Interviewer: What surface does this nanobody cover on its target, a DUF6514 family protein from Dysosmobacter?

Designer: An exposed strand, the loops around it and one face of a neighbouring helix, a mix of charged and hydrophobic patches.

Interviewer: The target sequence is: MEKSLAGIAWCKGNPVHYYLLTEELENELKLYGVSVSYLGETAQTRGLTLSYQGAMRLLDLLRRGTVTPVTACDVVMDWLLDQD

The starting nanobody is: QVQLVESGGGSVQAGGSLRLSCAASGYKLSAAIAGWFRQAPGKEREGVAALSYLAGSTYYADSVKGRFTVSLDNAKNTVYLQMNSLKPEDTALYYCAAYEIVFERDYSGDSKGYWGQGTQVTVSA

Backbone model:
Amino acid sequence: MEKSLAGIAWCKGNPVHYYLLTEELENELKLYGVSVSYLGETAQTRGLTLSYQGAMRLLDLLRRGTVTPVTACDVVMDWLLDQD
Amino acid sequence: QVQLVESGGGSVQAGGSLRLSCAASGYKLSAAIAGWFRQAPGKEREGVAALSYLAGSTYYADSVKGRFTVSLDNAKNTVYLQMNSLKPEDTALYYCAAYEIVFERDYSGDSKGYWGQGTQVTVSA
């Protein structure tokens, strides 16, 4: 499992970090997820999508909304269920 | 308990087609990344094709793009691999696998995969 910083937002003067999670299964097959950290708390979703671009778009949505760990999993679930 | 059962393997001449099926019980494939892996004699196992139903995403190995199609029938809880234009190089034991989407408050290790027993595909020249 690799974790790479994909974005930062600021909430009440403190940084919220948005990470791409990458998990390599076999050869070039990768699973992507997202992680949100704020003030020592972390919420994340593993095995979310096979699409790098999809994961990065979700991370941008989380960053633009200044989503914090408290609500991150709910926001990701809503995003998944809004897919047709 | 989760079970994955593959079927549809067999022997075919080059240029032919086969459709593999993987029926799942004990877990909904629509809540997972479901896909196909293969292992040829003397080679390491490799990912062939996979999909994430909820996220609407797919993966294909470069060697099978344009020839193989992965799909899921949610009502039957079954993932398929349609293999067209088969080549001798596609000869392998094909496995179905599923990986759960995990929501968590801690970072904790690798995704858990459920695996079938495999079905043999043999493509003769």

How should we read the comparisons?

Designer: Structures and outcomes are all computed, with each effect coming from a comparison of predicted interfaces rather than a measurement. Each mutant is built on the current lead, initially the starting nanobody, and judged against it. Mutations are always in the binder, and numbering is sequential along each chain.

Interviewer: What happens with Phe103 to His and Arg105 to Ser, both in CDR3?

Designer: The mutant underperforms in silico. Phe103 rests in a largely hydrophobic patch formed by target Thr45, Cys73, Val76 and Met77. The more polar histidine hydrogen-bonds to Thr45 but loses Val76. Serine also gives up Arg105's salt bridge with target Glu41, so either change could be responsible.

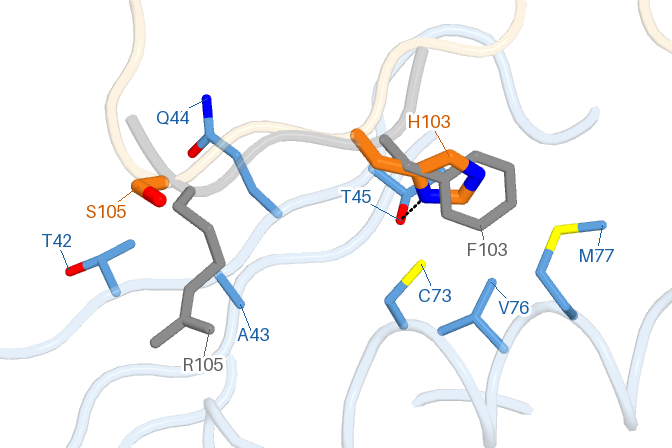
Phe103 to His and Arg105 to Ser near target Ala43, Thr45 and Met77, with old side chains gray, new ones orange and target residues blue. These views use one predicted model apiece and draw its polar contacts as dashes; the description keeps to bonds found in a majority of the models.

Interviewer: And Tyr107 to Trp with Asp110 to Leu, further along CDR3?

Designer: This pair also underperforms. Trp107 finds no lasting contact. Leucine removes a like-charge pairing with target Glu23, but also loses the hydrogen bond from position 110's backbone to target Arg46, which may matter more.

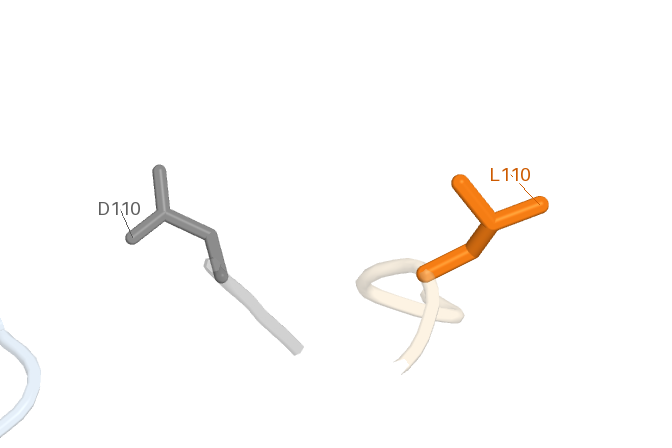
Asp110 to Leu, with the old binder laid onto the new pose and no target residue close enough to draw.

Interviewer: What about Leu54 to Ile and Tyr59 to Phe in CDR2, plus Val102 to Leu and Asp110 to Trp?

Designer: In silico, it underperforms by a wide margin. The mutated positions largely keep their contacts, which leaves the size of the drop unexplained. Elsewhere, losses include binder Ser52's hydrogen bond to the backbone of target Leu48.

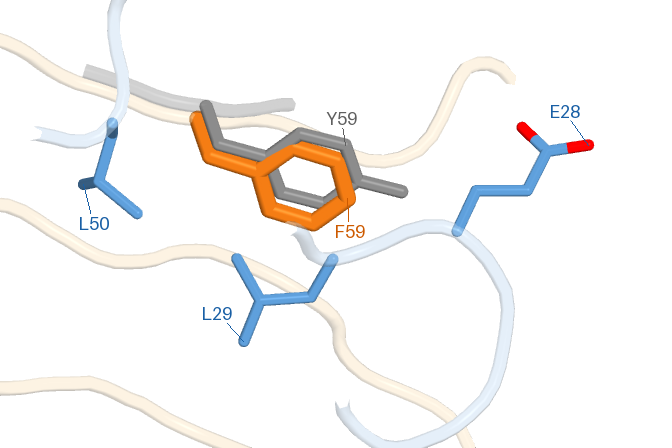
Tyr59 to Phe beside target Glu28, Leu29 and Leu50.

Interviewer: Suppose we combine Tyr59 to Glu with Phe103 to Trp?

Designer: That underperforms badly, and the complex is too uncertain to read new contacts from. Tyr59 normally lies against target Leu29 and Leu50, probably a poor setting for a charge, and tryptophan may crowd the patch that holds Phe103.

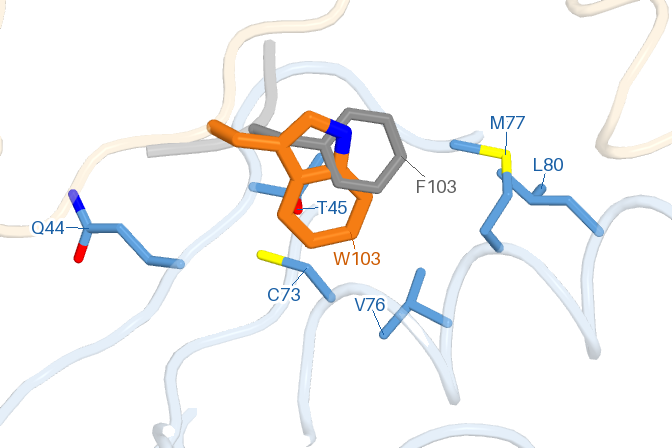
Phe103 to Trp with target Thr45, Cys73, Val76 and Met77.

Interviewer: How do Ser52 to Gly, Ser57 to Glu, Tyr99 to Ile and Glu104 to Asp fare?

Designer: Together they underperform the current lead. Glu57 keeps the serine's hydrogen bonds, but Gly52 loses the bond to target Leu48, and Ile99 no longer reaches target Leu31. Asp104, shorter than glutamate, retains its backbone pairing with target Gln44 while losing the side-chain bond to it and the salt bridge with target Arg46.

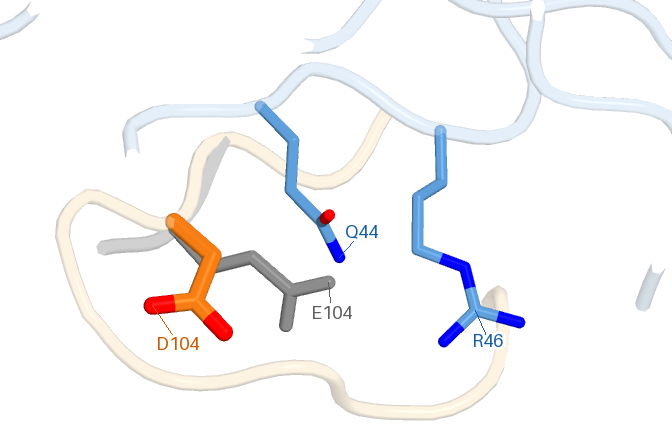
Glu104 to Asp beside target Gln44 and Arg46.

Interviewer: What comes of Ser52 to Phe with Glu100 to Leu?

Designer: The mutant heavily underperforms, with no reliable predicted placement. Glu100 only grazes the target, whereas Ser52 sits right against the backbone of target Leu48. A ring may not fit there, though the mutations are not separated.

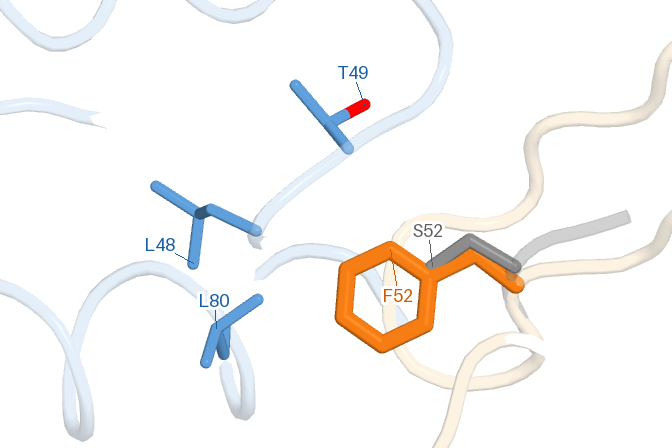
Ser52 to Phe near target Leu48, Thr49 and Leu80.

Interviewer: And Tyr59 to Phe with Ile101 to Asp?

Designer: It underperforms sharply in silico, again without a trustworthy docking arrangement. Ile101 leans on target Leu48, and burying a carboxylate there would probably be costly. Losing the hydroxyl at position 59 could also contribute.

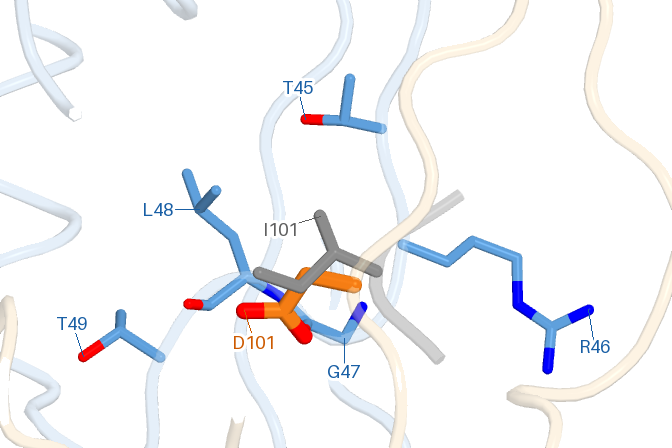
Ile101 to Asp beside target Arg46, Gly47 and Leu48.

Interviewer: What does Glu104 to Gln do alongside Tyr107 to Pro?

Designer: The combination underperforms. Glutamine preserves the hydrogen bonds with target Gln44 but, being neutral, cannot form the salt bridge with target Arg46. Pro107 gains contact with target Thr42 and Gln44, although its rigidity may not suit the loop.

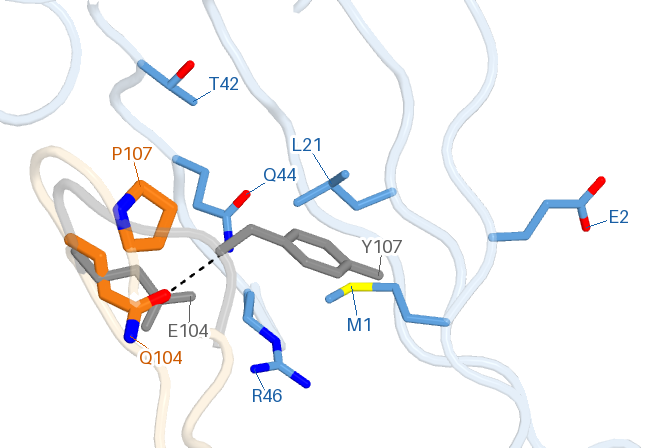
Glu104 to Gln and Tyr107 to Pro near target Thr42, Gln44 and Arg46.

Interviewer: How about Ser52 to Ala with Asp106 to Gly?

Designer: This mutant outperforms in silico and becomes the current lead. Ala52 trades the hydrogen bond to target Leu48 for nonpolar contact with target Leu50. Asp106 only brushes target Thr42, but Gly106 forms a backbone-to-backbone hydrogen bond with it. Glycine's flexibility plausibly lets CDR3 extend its pairing along the target strand, though either mutation could supply the gain.

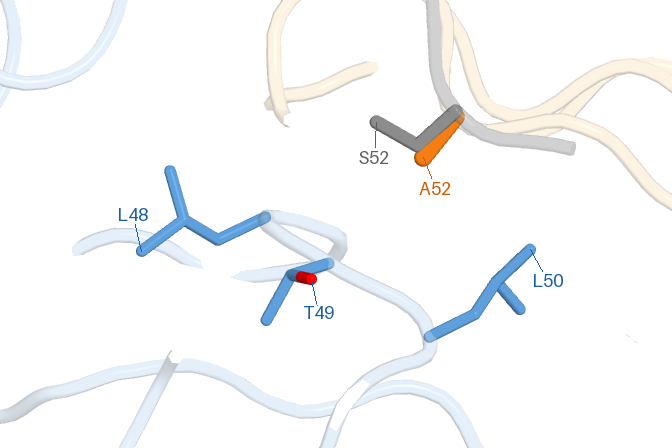
Ser52 to Ala beside target Leu48, Thr49 and Leu50.

Interviewer: From there, what of Ala52 to Lys, Ser57 to Ile, Tyr59 to Trp and Tyr107 to Asn?

Designer: It substantially underperforms the current lead. Lys52 touches target Leu48 instead of Leu50. Ile57 loses the serine's hydrogen bonds to target Thr49 and the Leu50 backbone, while Trp59 keeps target Leu29 but loses Asn27, Glu28 and Leu50. Asn107 adds little. Larger side chains seem to disturb the close fit of CDR2.

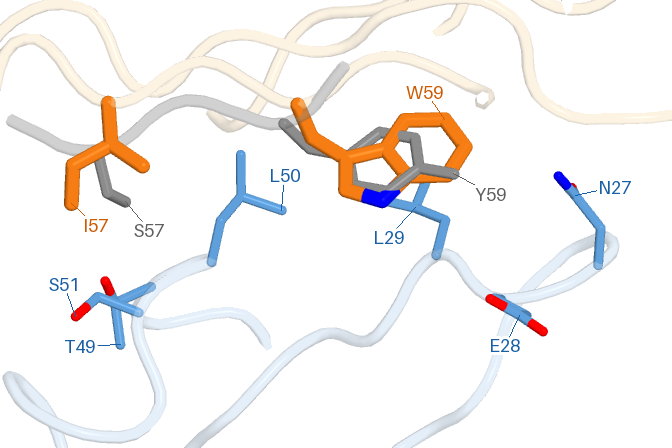
Tyr59 to Trp and Ser57 to Ile near target Asn27, Leu29, Thr49 and Leu50.

Interviewer: And Ser57 to Gly with Phe103 to Trp?

Designer: That pair underperforms severely. Trp103 keeps the phenylalanine's partners and also reaches target Leu80, so extra contact is no guarantee of improvement. Gly57 loses the hydrogen bonds to target Thr49 and Leu50, although binder Gly56 picks up one to Thr49.

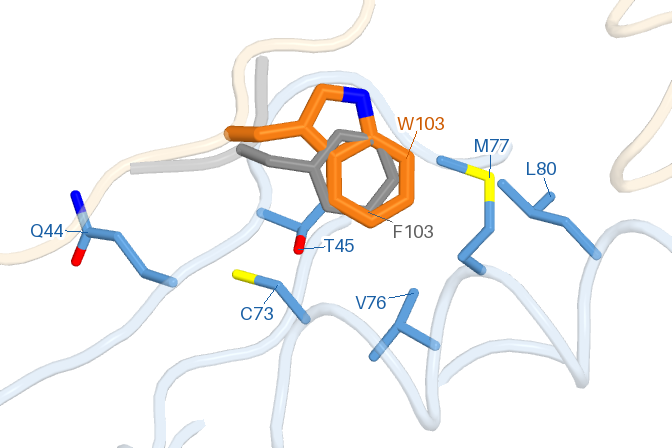
Phe103 to Trp among target Cys73, Val76, Met77 and Leu80.

Interviewer: What follows from Tyr99 to Met and Asp110 to Tyr?

Designer: In silico the mutant underperforms by a long way. Met99 touches target Leu25 but misses Leu31, as isoleucine does, suggesting that a ring spans them better. Tyr110 loses hydrogen bonds to target Met1 and Arg46.

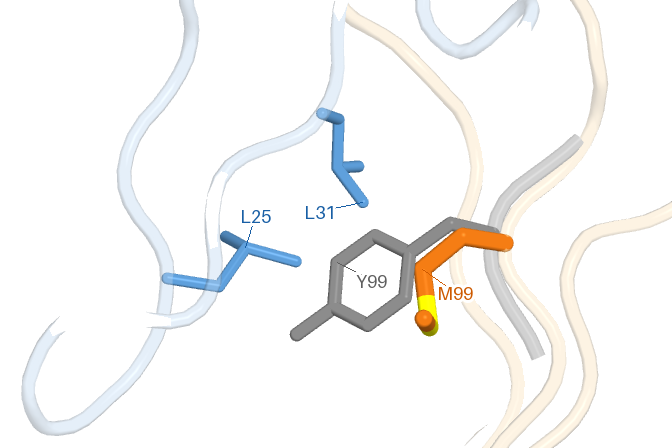
Tyr99 to Met beside target Leu25 and Leu31.

Interviewer: What if the charges swap, with Glu104 to Arg and Arg105 to Glu?

Designer: The swap underperforms. Glu105 still lies against target Ala43, but Arg104 loses both the hydrogen bonds to target Gln44 and the salt bridge with target Arg46. A positive charge near that arginine is probably unwelcome.

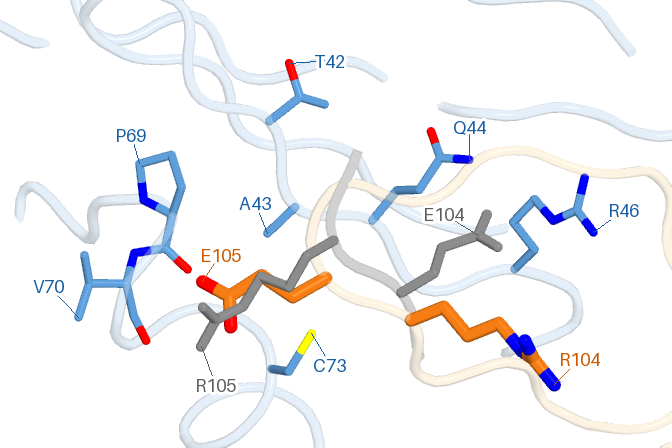
Arg105 to Glu and Glu104 to Arg near target Ala43, Gln44 and Arg46.

Interviewer: And Ile101 to Met with Tyr107 to Asp?

Designer: It roughly matches the current lead in silico, so neither mutation is kept. Met101 reaches beyond target Leu48 to Thr45, Gly47 and Leu80, and Asp107 forms a salt bridge with target Lys3. Why these additions bring no net gain is unclear.

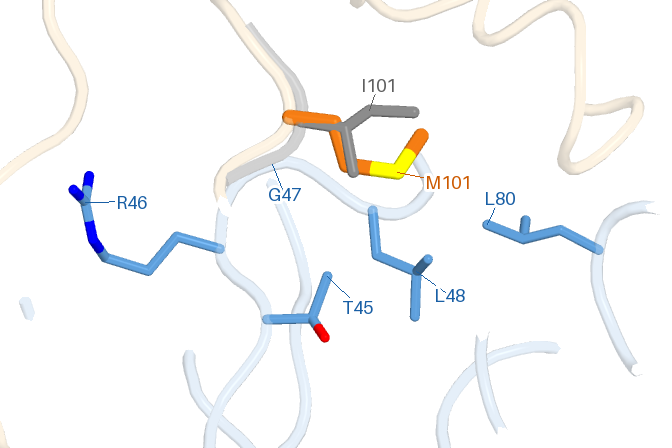
Ile101 to Met among target Thr45, Gly47, Leu48 and Leu80.

Interviewer: How does a mutant with Tyr99 to Phe, Glu100 to Lys, Tyr107 to Asp and Asp110 to Glu do?

Designer: It outperforms, and all four mutations enter the current lead. Phe99 keeps a ring against target Leu25 and Leu31. Glu110 preserves its backbone's bond to target Arg46 and, while losing the bond to target Met1, no longer crowds the like-charged target Glu23. Lys100 and Asp107 make only glancing contact, and binder Ala55 gains a hydrogen bond to target Gln83. Less repulsion may help, but no mutation can be credited alone.

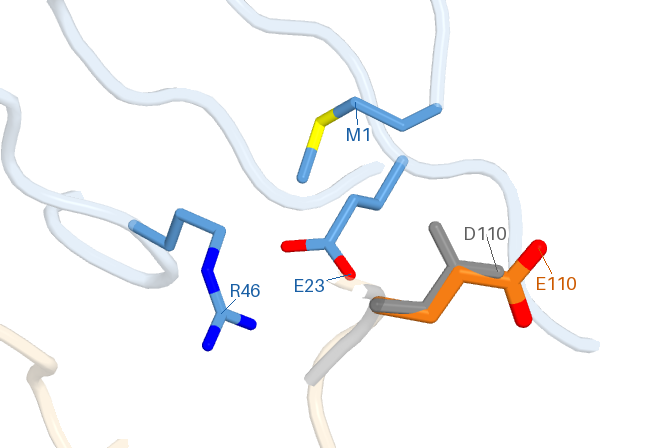
Asp110 to Glu near target Met1, Glu23 and Arg46.

Interviewer: What about Glu104 to Tyr with Ser111 to His?

Designer: This one underperforms in silico. Tyr104 keeps the backbone pairing with target Gln44 and lies against target Arg46, but loses the side-chain hydrogen bond and salt bridge. His111 still bonds to target Glu23, though no longer through its backbone.

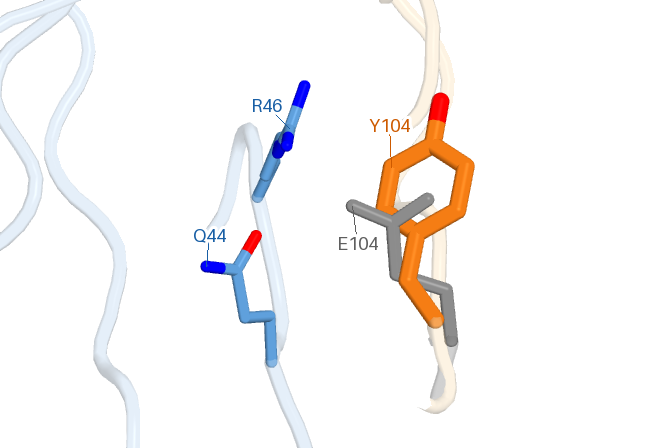
Glu104 to Tyr beside target Gln44 and Arg46.

Interviewer: And Tyr53 to Gly, Leu54 to Arg, Phe103 to Leu and Ser111 to Glu?

Designer: The set markedly underperforms. Position 53 stays clear of the target, and Arg54 gains contacts around target Leu80 and Gln83. However, Leu103 loses target Thr45 and Val76, apparently underfilling the patch. Glu111 gains a salt bridge with target Arg46 but swaps its hydrogen bonds to target Glu23 for likely repulsion.

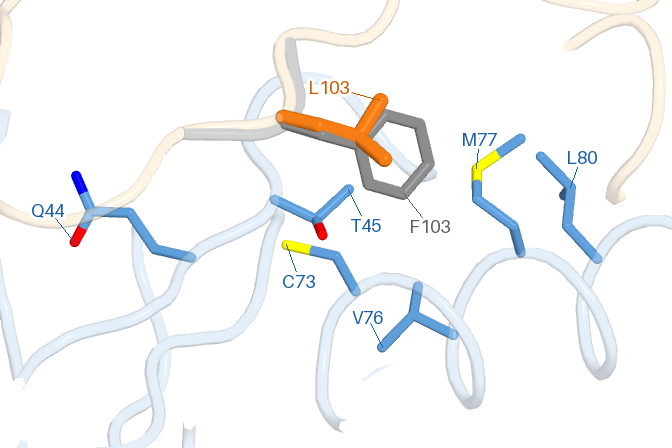
Phe103 to Leu with target Thr45, Cys73, Val76 and Met77.

Interviewer: What happens with Phe103 to Met and Lys112 to Leu?

Designer: The mutant outperforms in silico and takes over as the current lead. Met103 keeps target Thr45, Cys73, Val76 and Met77, perhaps because a long, flexible chain adapts to the patch. Leu112 settles against target Arg46, where lysine has no stable contact and would bring a like charge. Binder Asp107 also gains a hydrogen bond to target Gln44. The credit cannot be divided.

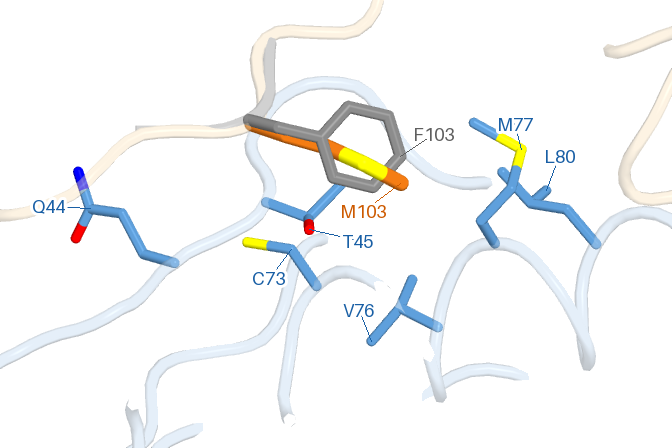
Phe103 to Met among target Thr45, Cys73, Val76 and Met77.

Interviewer: Which design is best overall?

Designer: That last mutant, which far outperforms the start in silico and has a confidently predicted interface. It carries Ala52, Phe99, Lys100, Met103, Gly106, Asp107, Glu110 and Leu112.

Its sequence is: QVQLVESGGGSVQAGGSLRLSCAASGYKLSAAIAGWFRQAPGKEREGVAALAYLAGSTYYADSVKGRFTVSLDNAKNTVYLQMNSLKPEDTALYYCAAFKIVMERGDSGESLGYWGQGTQVTVSA

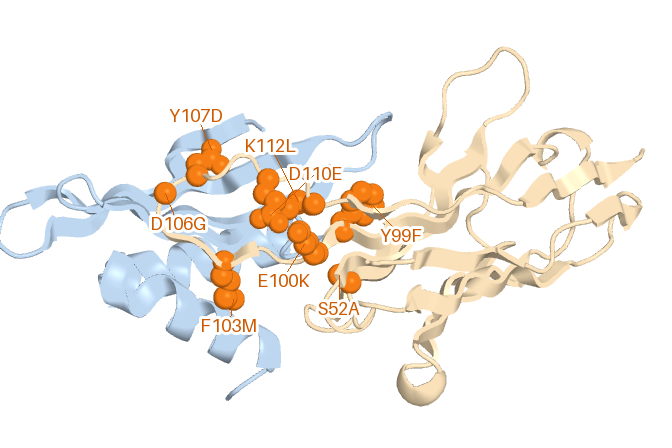
The whole final complex, with the target pale blue, the binder pale orange and side chains that differ from the start as orange spheres.

Interviewer: So what does this target want from a binder?

Designer: The predictions favor a CDR3 that pairs with the target strand, with the backbones of binder Val102, Glu104 and Gly106 meeting target Arg46, Gln44 and Thr42. Every mutant replacing Glu104 underperforms, although its salt bridge is absent from the final model. They favor methionine or phenylalanine at binder position 103 against the helix, an aromatic ring at 99 over target Leu25 and Leu31, and a hydrophobic residue at 101. Glu110 and Leu112 appear to suit the surroundings of target Arg46.

In CDR2, they favor a small alanine at 52, a hydrogen-bonding serine at 57 and tyrosine at 59, around target Leu29, Thr49 and Leu50. In the framework, binder Phe37 and Arg45 meet the target's loop from Leu25 to Leu29.

They disfavor bulk at binder position 52, tryptophan at 103, large hydrophobic residues at 110, and negative charge beside the target's leucines or tight against its Glu23. Because every mutant combines changes, these single-position preferences remain inferences.